Reshaping a nanobody against the putative N-acetyltransferase YjcF

Let's begin with the surface our nanobody covers on YjcF, a putative N-acetyltransferase from Pseudomonadota. It offers a hydrophobic patch of valine, leucine and aromatic side chains, a glycine-rich loop with an arginine beside it, and a scattering of acidic residues and glutamines.

Here is the target: MKNKLNGAWNTFDALSPRDVHDLLKLRQDVFMLEQDCLFPEIDGNDPDTEHYLLRDAETGALAGAIRLSSSDDGAVRIGRVVVAQSHRGLGLGRDLMLAGMEKARQIAPSGQVHLSAQAHLEKFYASLGFRTVSEVYLEDDIPHIDMIASH

And here is the starting nanobody: DVQLVESGGGLVQPGGSLRLSCAASGRPVSRDVNGWFRQAPGKEREFVVAIGPTGDTNDAVSLEGRFTISRDNAKNTVYLQINSLRPEDTAVYYCASLVPFGFYEPLDELFYAYWGQGTLVTVSS

Predicted starting complex, target first:
């Protein structure tokens, strides 16, 4: 049973209380409970950022999400990219990244998109238009690189 | 440093069974997605099965449930049980480890950070 997925961008103030609840639950379930990531998931920045919510059209379940913010220098940061465990294997991570990059082009046409990636994912992000701009470094003993994309 | 070492390959008859082992060091198997891939001669490497940190599994549908993944956290070892072996199962079998992040795809080899050297399984025709 393959359900259609509907994605939409919202400012934080346009999110319903149920949208906010579902978003925070998804991030908690994936980052904290599944992956044992001990960072403050609610970091105070959600009210000032834009949110893409990808929902199952039949059930209404939140299948994935992405957060997009911009800084004073015109740089755009894509973060909090998450896919529900139940919806993995469908290529949604790539779809979320493409949605984020298109949104970045709309709000900051001359800006760059930044991310930090596990180093072995260089080819994945390169296929989305990113290029490496750092040497390999360790984060929690996992090799990482910094990458940027331009419009 | 993370290392993965496969063992248990060999020559088997059609209809037989085999258990492959993947001894891991440098990271606990319980914290990662652990997967098995295989590459038959002249073919691209393909996904077989994976197990995630919560114990959830993903199986290649075309393999009809003949391949079962498990792990022993105390030995830091991942296993692949292969049943009802067929000649088309002849391949080099690789174990691989994926460090989880928000949107990983367990079926996609590109997302796996660490790989073993492979162990050959040959099913006589």
């Amino acid at each position: 049973m393959k359900n259609k997925l509907n994605g939409a961008w919202n400012t934080f103030d346009a999110l319903s209380p149920r949208d906010v609840h579902d978003l925070l639950k998804l991030r908690q379930d994936v980052f904290m409970l599944e992956q044992d990531c001990l960072f403050p998931e609610i970091d105070g920045n959600d009210p000032d950022t834009e949110h893409y919510l990808l929902r199952d059209a039949e059930t209404g379940a939140l299948a994935g999400a992405i957060r997009l913010s911009s800084s004073d220098d015109g740089a755009v940061r894509i973060g909090r990219v998450v896919v529900a465990q139940s919806h993995r294997g469908l290529g949604l991570g790539r779809d979320l990244m493409l949605a984020g990059m298109e949104k970045a082009r709309q709000i900051a046409p001359s800006g760059q998109v930044h991310l930090s990636a596990q180093a072995h994912l260089e080819k994945f992000y390169a296929s989305l238009g990113f290029r490496t701009v750092s040497e390999v470094y360790l984060e929690d003993d996992i090799p990482h690189i910094d990458m940027i994309a331009s419009h | 440093d993370v290392q993965l070492v496969e063992s248990g390959g060999g020559l088997v008859q059609p209809g037989g069974s085999l258990r492959l082992s993947c001894a891991a060091s440098g990271r606990p198997v319980s914290r990662d997605v652990n997967g098995w891939f295989r590459q038959a001669p002249g073919k691209e490497r393909e996904f077989v099965v994976a197990i995630g940190p919560t114990g959830d599994t993903n199986d290649a549908v075309s393999l009809e449930g003949r391949f079962t993944i498990s792990r022993d956290n105390a030995k830091n070892t991942v296993y692949l049980q292969i049943n009802s072996l067929r000649p088309e199962d002849t391949a080099v079998y690789y174990c691989a480890s994926l460090v989880p992040f928000g949107f990983y795809e367990p079926l996609d080899e590109l997302f796996y950070a660490y790989w073993g050297q492979g162990t050959l399984v040959t099913v006589s025709s």

Numbering is sequential along each chain, with no antibody scheme. Every structure and binding effect I describe is computed, and none is measured. We compare each mutant with the parent, the best design so far.

Initially, the binder's CDR3 makes most of the contacts. Its Phe103 lies against target Val81, Val83, Gly93, Phe124 and Tyr125, its Phe111 against target Leu121 and Phe124, and its Glu105 hydrogen-bonds to the glycine-rich loop's backbone. In CDR1, Arg31 forms a salt bridge with target Asp36.

We start with threonine in place of Gly52, alanine in place of Leu98 and lysine in place of Phe101. Predicted binding is far weaker than for the parent. Lys101 pairs with target Asp140 but gives up phenylalanine's contact with target Leu121. Thr52 meets target Glu34, while nearby binder Thr54 and Asp56 lose their hydrogen bonds to target Gln85. Either loss could matter.

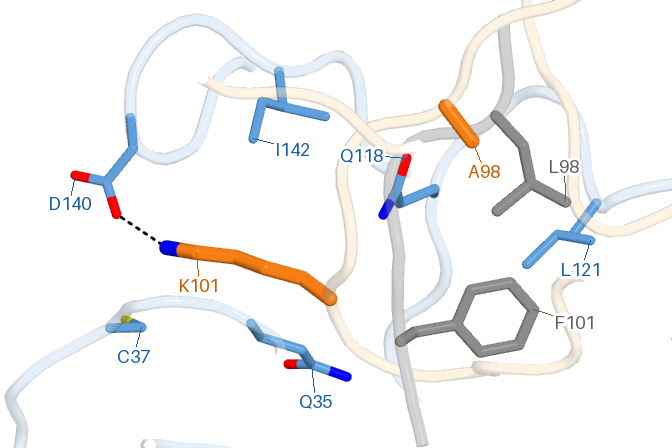
Lys101 and Ala98 near target Gln118, Leu121 and Asp140, with old side chains gray, new ones orange and target residues blue. Here and below, any dashes link polar atoms that lie close in one sampled model; the text counts only contacts that most of the models share.

Next, arginine in place of Phe101 is predicted to enhance affinity. The ring's packing against target Leu121 goes, and arginine only grazes target Gln35, Gln118, Asp140 and Ile142. Elsewhere, binder Asp56 gains a salt bridge to target Arg88. Positive charge may suit the acidic neighborhood, though the contacts don't clearly explain the gain. We carry Arg101 forward.

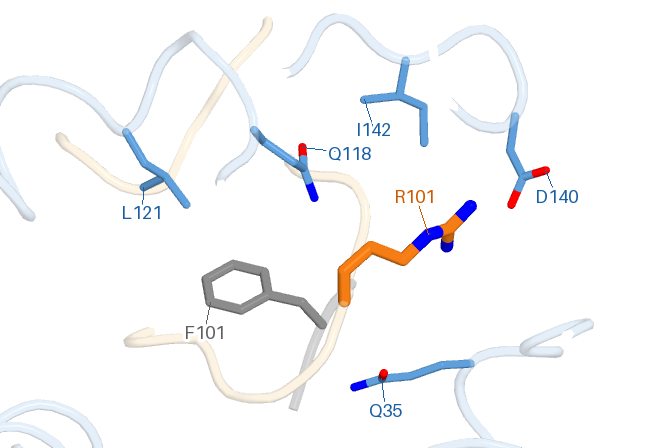
Arginine in place of Phe101, among target Gln35, Gln118, Leu121, Asp140 and Ile142.

Now take glycine in place of Asp32, tyrosine in place of Asn58 and tryptophan in place of Tyr104. The computed call: better. Tyr58 and Trp104 both rest against target Arg88, although Tyr104's hydrogen bonds to target Glu34 and Arg88 disappear. Aromatic rings make good partners for arginine's flat, charged end, which may help here. Gly32 makes no lasting contact, but we can't separate the replacements, and all three join the parent.

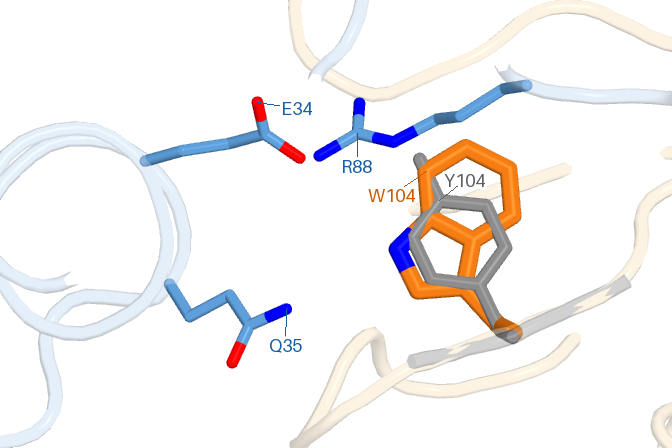
Tryptophan in place of Tyr104, beside target Glu34, Gln35 and Arg88.

For valine in place of Thr57, predicted binding is steady. Neither side chain has a stable target contact, so trading a hydroxyl for a methyl plausibly matters little. The parent keeps threonine.

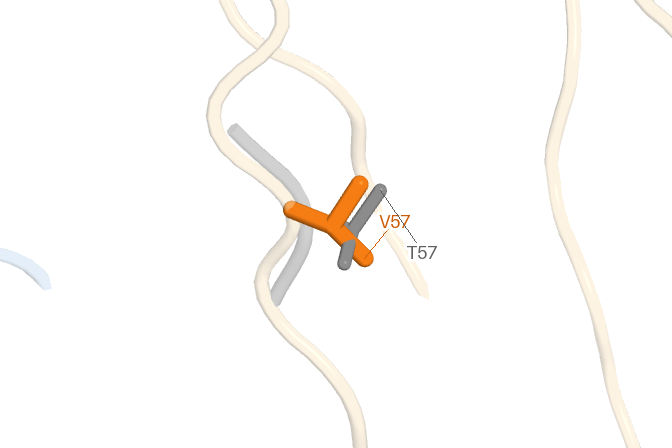
Valine in place of Thr57, with no target residue close enough to draw.

The modelled outcome of aspartate in place of Tyr58, asparagine in place of Gly102 and leucine in place of Phe111 is a large loss of binding. No reliable bound structure emerges, so we reason from the parent. Rings that lay against target Arg88, Leu121 and Phe124 are removed, and a side chain appears where Gly102's backbone bonds to target Gln35.

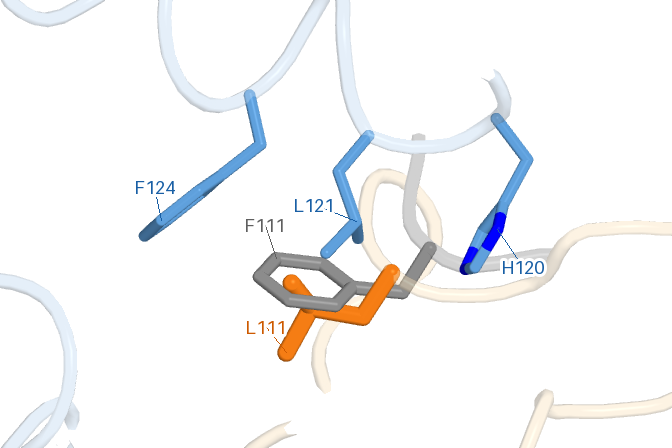
Leucine in place of Phe111, with target His120, Leu121 and Phe124.

With lysine in place of Pro53, histidine in place of Asp108 and tryptophan in place of Phe111, predicted binding is weaker than for the parent. Trp111 keeps phenylalanine's contacts, and His108 makes none that persist. Lys53 forms a salt bridge with target Asp36, but binder Arg31 loses its own, so the new charge may merely displace an existing partner.

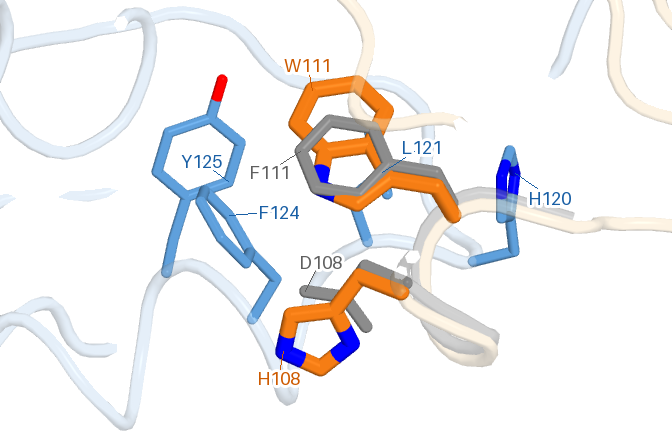
The Trp111 and His108 replacements, with target His120, Leu121, Phe124 and Tyr125.

The mutant with asparagine in place of Gly32, proline in place of Arg101 and glutamate in place of Leu110 is predicted to have reduced affinity. In this parent, Arg101 has a salt bridge to target Asp140, which proline cannot make, though it touches target Leu121. Glu110 still lies against target Lys123 and Phe124, but placing a charge there may carry a desolvation cost.

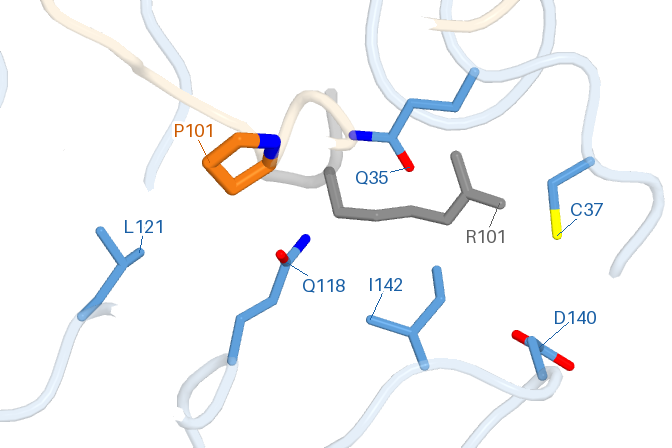
Proline in place of Arg101, near target Gln35, Leu121, Asp140 and Ile142.

Consider tryptophan in place of Thr54, leucine in place of Pro100 and asparagine in place of Asp108. The computed call: no real difference. Trp54 covers target Glu34 and Gln85 as threonine did, with its hydrogen bond now going to Glu34. Leu100 sits more firmly against target Gln35, and position 108 still just brushes target Phe124. The extra bulk seems tolerated, and the parent stays.

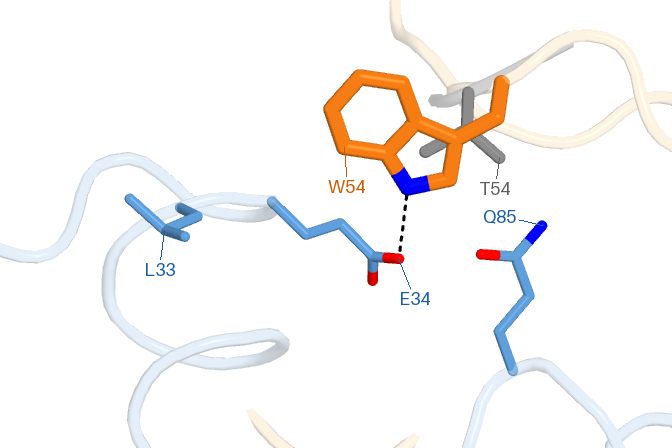
Tryptophan in place of Thr54, beside target Leu33, Glu34 and Gln85.

For glutamate in place of Asp56, serine in place of Gly102 and lysine in place of Tyr112, predicted binding is much lower. The mutant can't be placed with confidence. In the parent, Asp56 leans on target Gln85 and Tyr112 skims target His120. Gly102 brings the binder's backbone up to target Gln35, where even serine might crowd the fit.

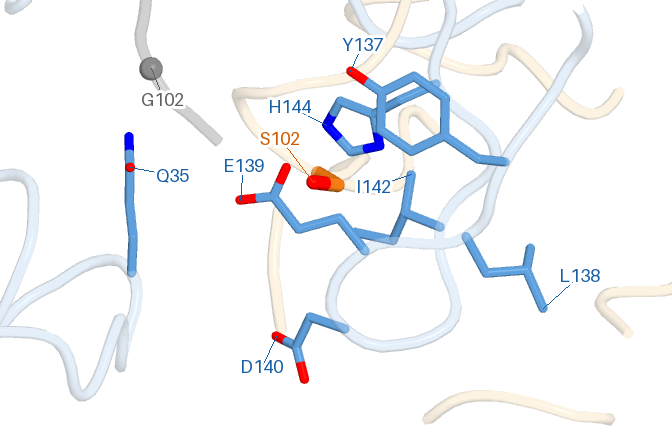
Serine in place of Gly102, laid onto the parent's pose near target Gln35, Glu139 and Asp140.

The modelled outcome of arginine in place of Gly102, isoleucine in place of Phe111 and phenylalanine in place of Ala113 is a large loss of binding. There is no dependable pose. Small residues facing target Gln35 and His120 become bulky, while the ring against target Leu121 and Phe124 is removed, so crowding and lost packing are both plausible.

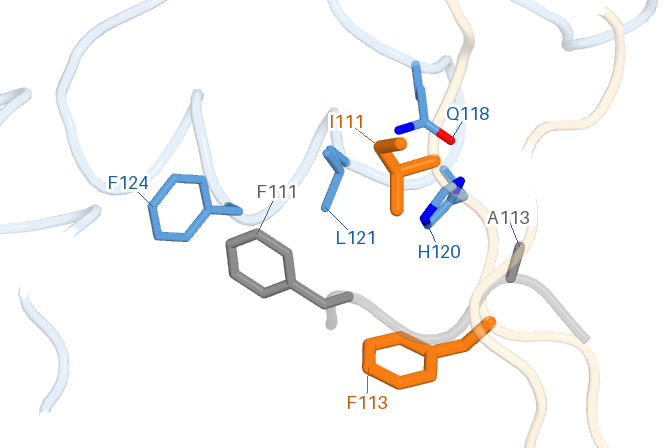
The Ile111 and Phe113 replacements, laid onto the parent's pose by target His120, Leu121 and Phe124.

With proline in place of Arg101, tyrosine in place of Trp104 and proline in place of Leu107, expected binding is far weaker than for the parent. The salt bridge to target Asp140 goes. Tyr104 hydrogen-bonds to target Arg88, but binder Tyr58 loses its packing there. Two new prolines may also restrict the shapes CDR3 can take.

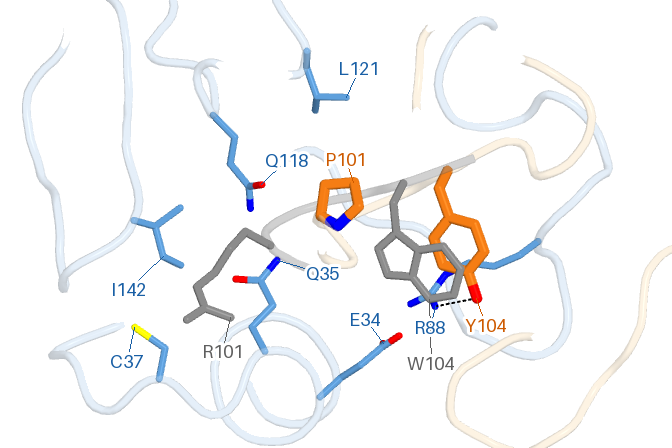
The Pro101 and Tyr104 replacements, with target Gln35, Arg88 and Leu121.

Putting asparagine in place of Asp108, arginine in place of Leu110 and glutamate in place of Phe111 is predicted to reduce affinity sharply. The complex is too uncertain to read. In the parent, Leu110 and Phe111 cover target Leu121, Lys123 and Phe124. Charges probably suit that largely nonpolar surface poorly, and the arginine could repel the target's lysine.

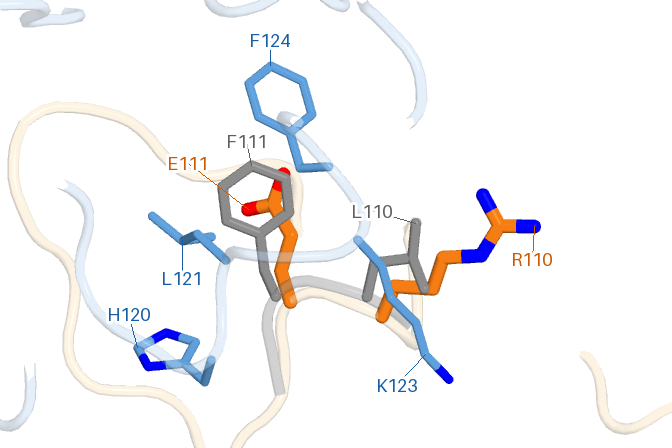
The Arg110 and Glu111 replacements, with target Leu121, Lys123 and Phe124.

Now we have valine in place of Phe103, phenylalanine in place of Leu107 and arginine in place of Phe111. The computed call: far worse. No trustworthy arrangement emerges. Valine probably can't span target Val81, Gly93, Met97 and Phe124 as the parent's Phe103 does, and Arg111 brings charge to the adjoining hydrophobic surface.

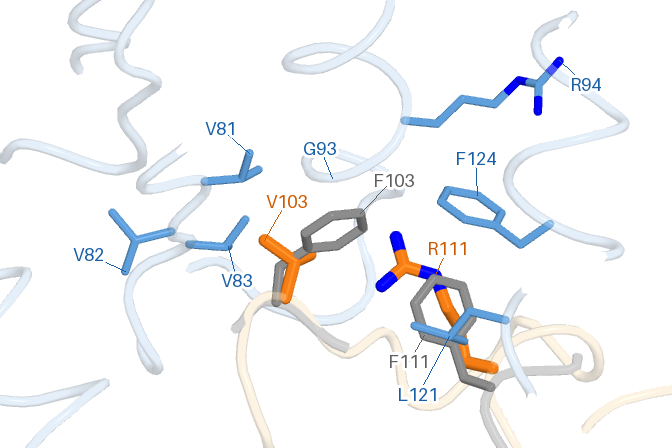
The Val103 and Arg111 replacements, with target Val81, Val83, Leu121 and Phe124.

For valine in place of Thr57, alanine in place of Leu98 and glycine in place of Leu107, predicted binding is higher. Direct contacts explain little: Ala98 just reaches target His120, and the other two make no lasting contact. Elsewhere, binder Asp56 regains its salt bridge to target Arg88, and binder Val99 its backbone hydrogen bond to target Gln118, while some other contacts fade. Since Val57 alone was neutral, trimming the leucines may let CDR3 settle differently. All three enter the parent.

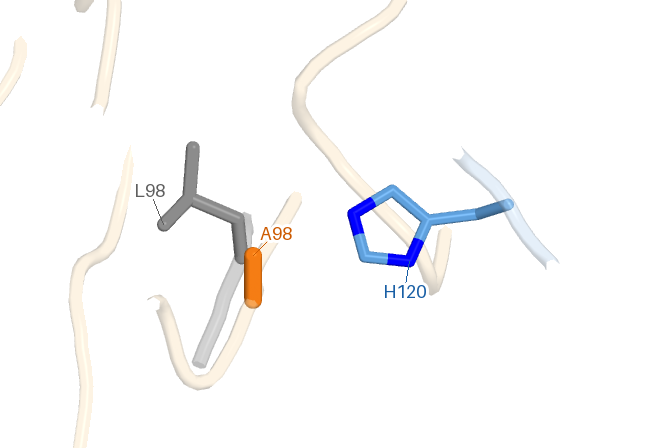
Alanine in place of Leu98, beside target His120.

The modelled outcome of threonine in place of Val57, lysine in place of Arg101 and tyrosine in place of Trp104 is a large loss of binding. Position 101 leaves target Cys37 and Asp140 for target Phe31 and Glu139. Tyr104 adds a hydrogen bond to target Arg88, but binder Asp56 loses its salt bridge there. Both rearrangements may contribute.

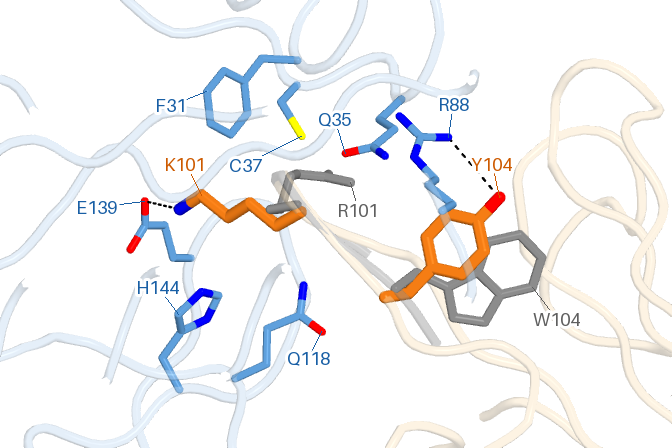
The Lys101 and Tyr104 replacements, with target Phe31, Cys37, Arg88 and Glu139.

With leucine in place of Phe103, glutamate in place of Phe111 and phenylalanine in place of Tyr112, predicted binding is far weaker than for the parent. We get no credible pose. The parent's Tyr112 hardly meets the target, so suspicion falls on losing the two rings that share target Phe124.

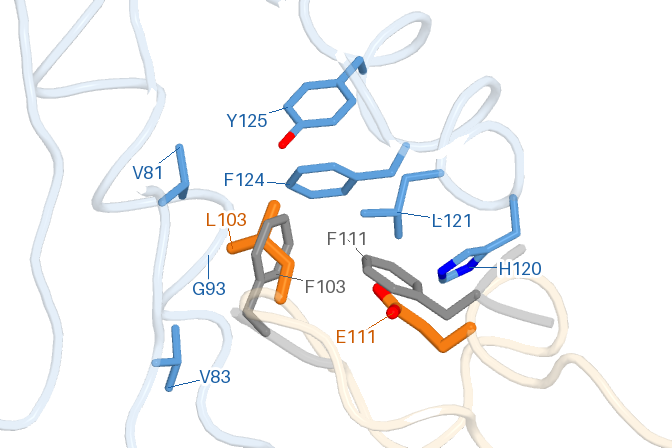
The Leu103 and Glu111 replacements, with target Val81, Val83, Leu121 and Phe124.

On its own, lysine in place of Arg101 is predicted to reduce affinity. Lysine pairs with target Glu139, giving up arginine's contacts with target Cys37 and Asp140. The charge is unchanged, so arginine's longer reach and broad guanidinium group probably matter. The parent stays.

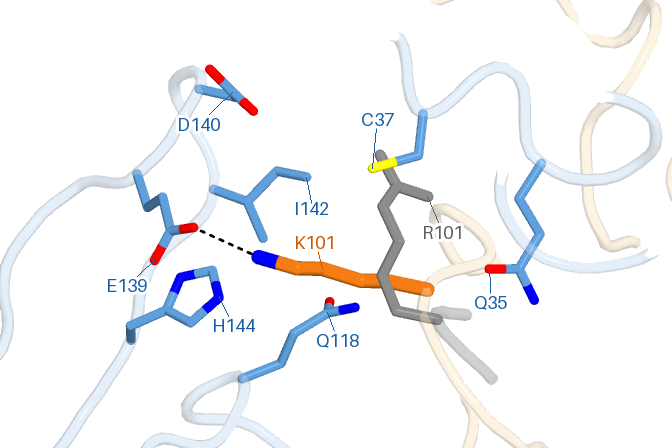
Lysine in place of Arg101, near target Cys37, Glu139 and Asp140.

The best design overall carries Gly32, Val57, Tyr58, Ala98, Arg101, Trp104 and Gly107. It is predicted to bind far better than the starting nanobody, with a confidently modelled interface.

Here is its sequence: DVQLVESGGGLVQPGGSLRLSCAASGRPVSRGVNGWFRQAPGKEREFVVAIGPTGDVYDAVSLEGRFTISRDNAKNTVYLQINSLRPEDTAVYYCASAVPRGFWEPGDELFYAYWGQGTLVTVSS

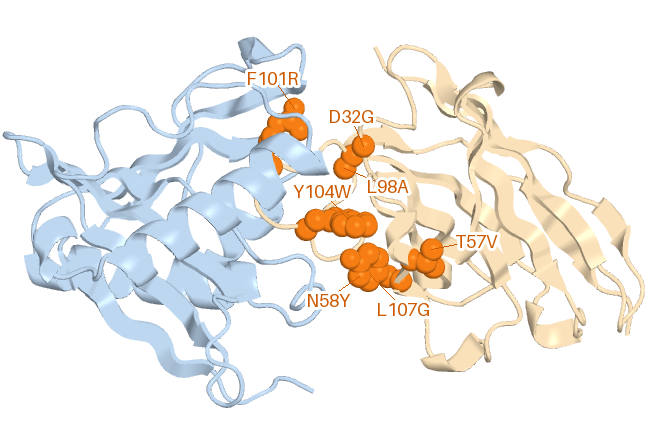
The final complex, target pale blue and binder pale orange, with side chains that differ from the start as orange spheres.

So what does this target want? The predictions favor keeping binder Phe103 and Phe111 on the hydrophobic patch around target Phe124, with Leu110 alongside. They favor glycine at binder position 102, where the backbone bonds to target Gln35 and Val83, and binder Tyr58, Trp104 and Asp56 around target Arg88. These preferences are inferred from combined replacements. Binder Arg31 and Glu105 supply polar contacts, but neither is ever varied.

The cleanest evidence is at binder position 101, facing target Cys37 and Asp140, where single replacements favor arginine over both phenylalanine and lysine. The predictions also argue against proline there and, with the same caution about combined changes, against adding a side chain at 102, shrinking the residue at 103, or putting charge at 110 or 111.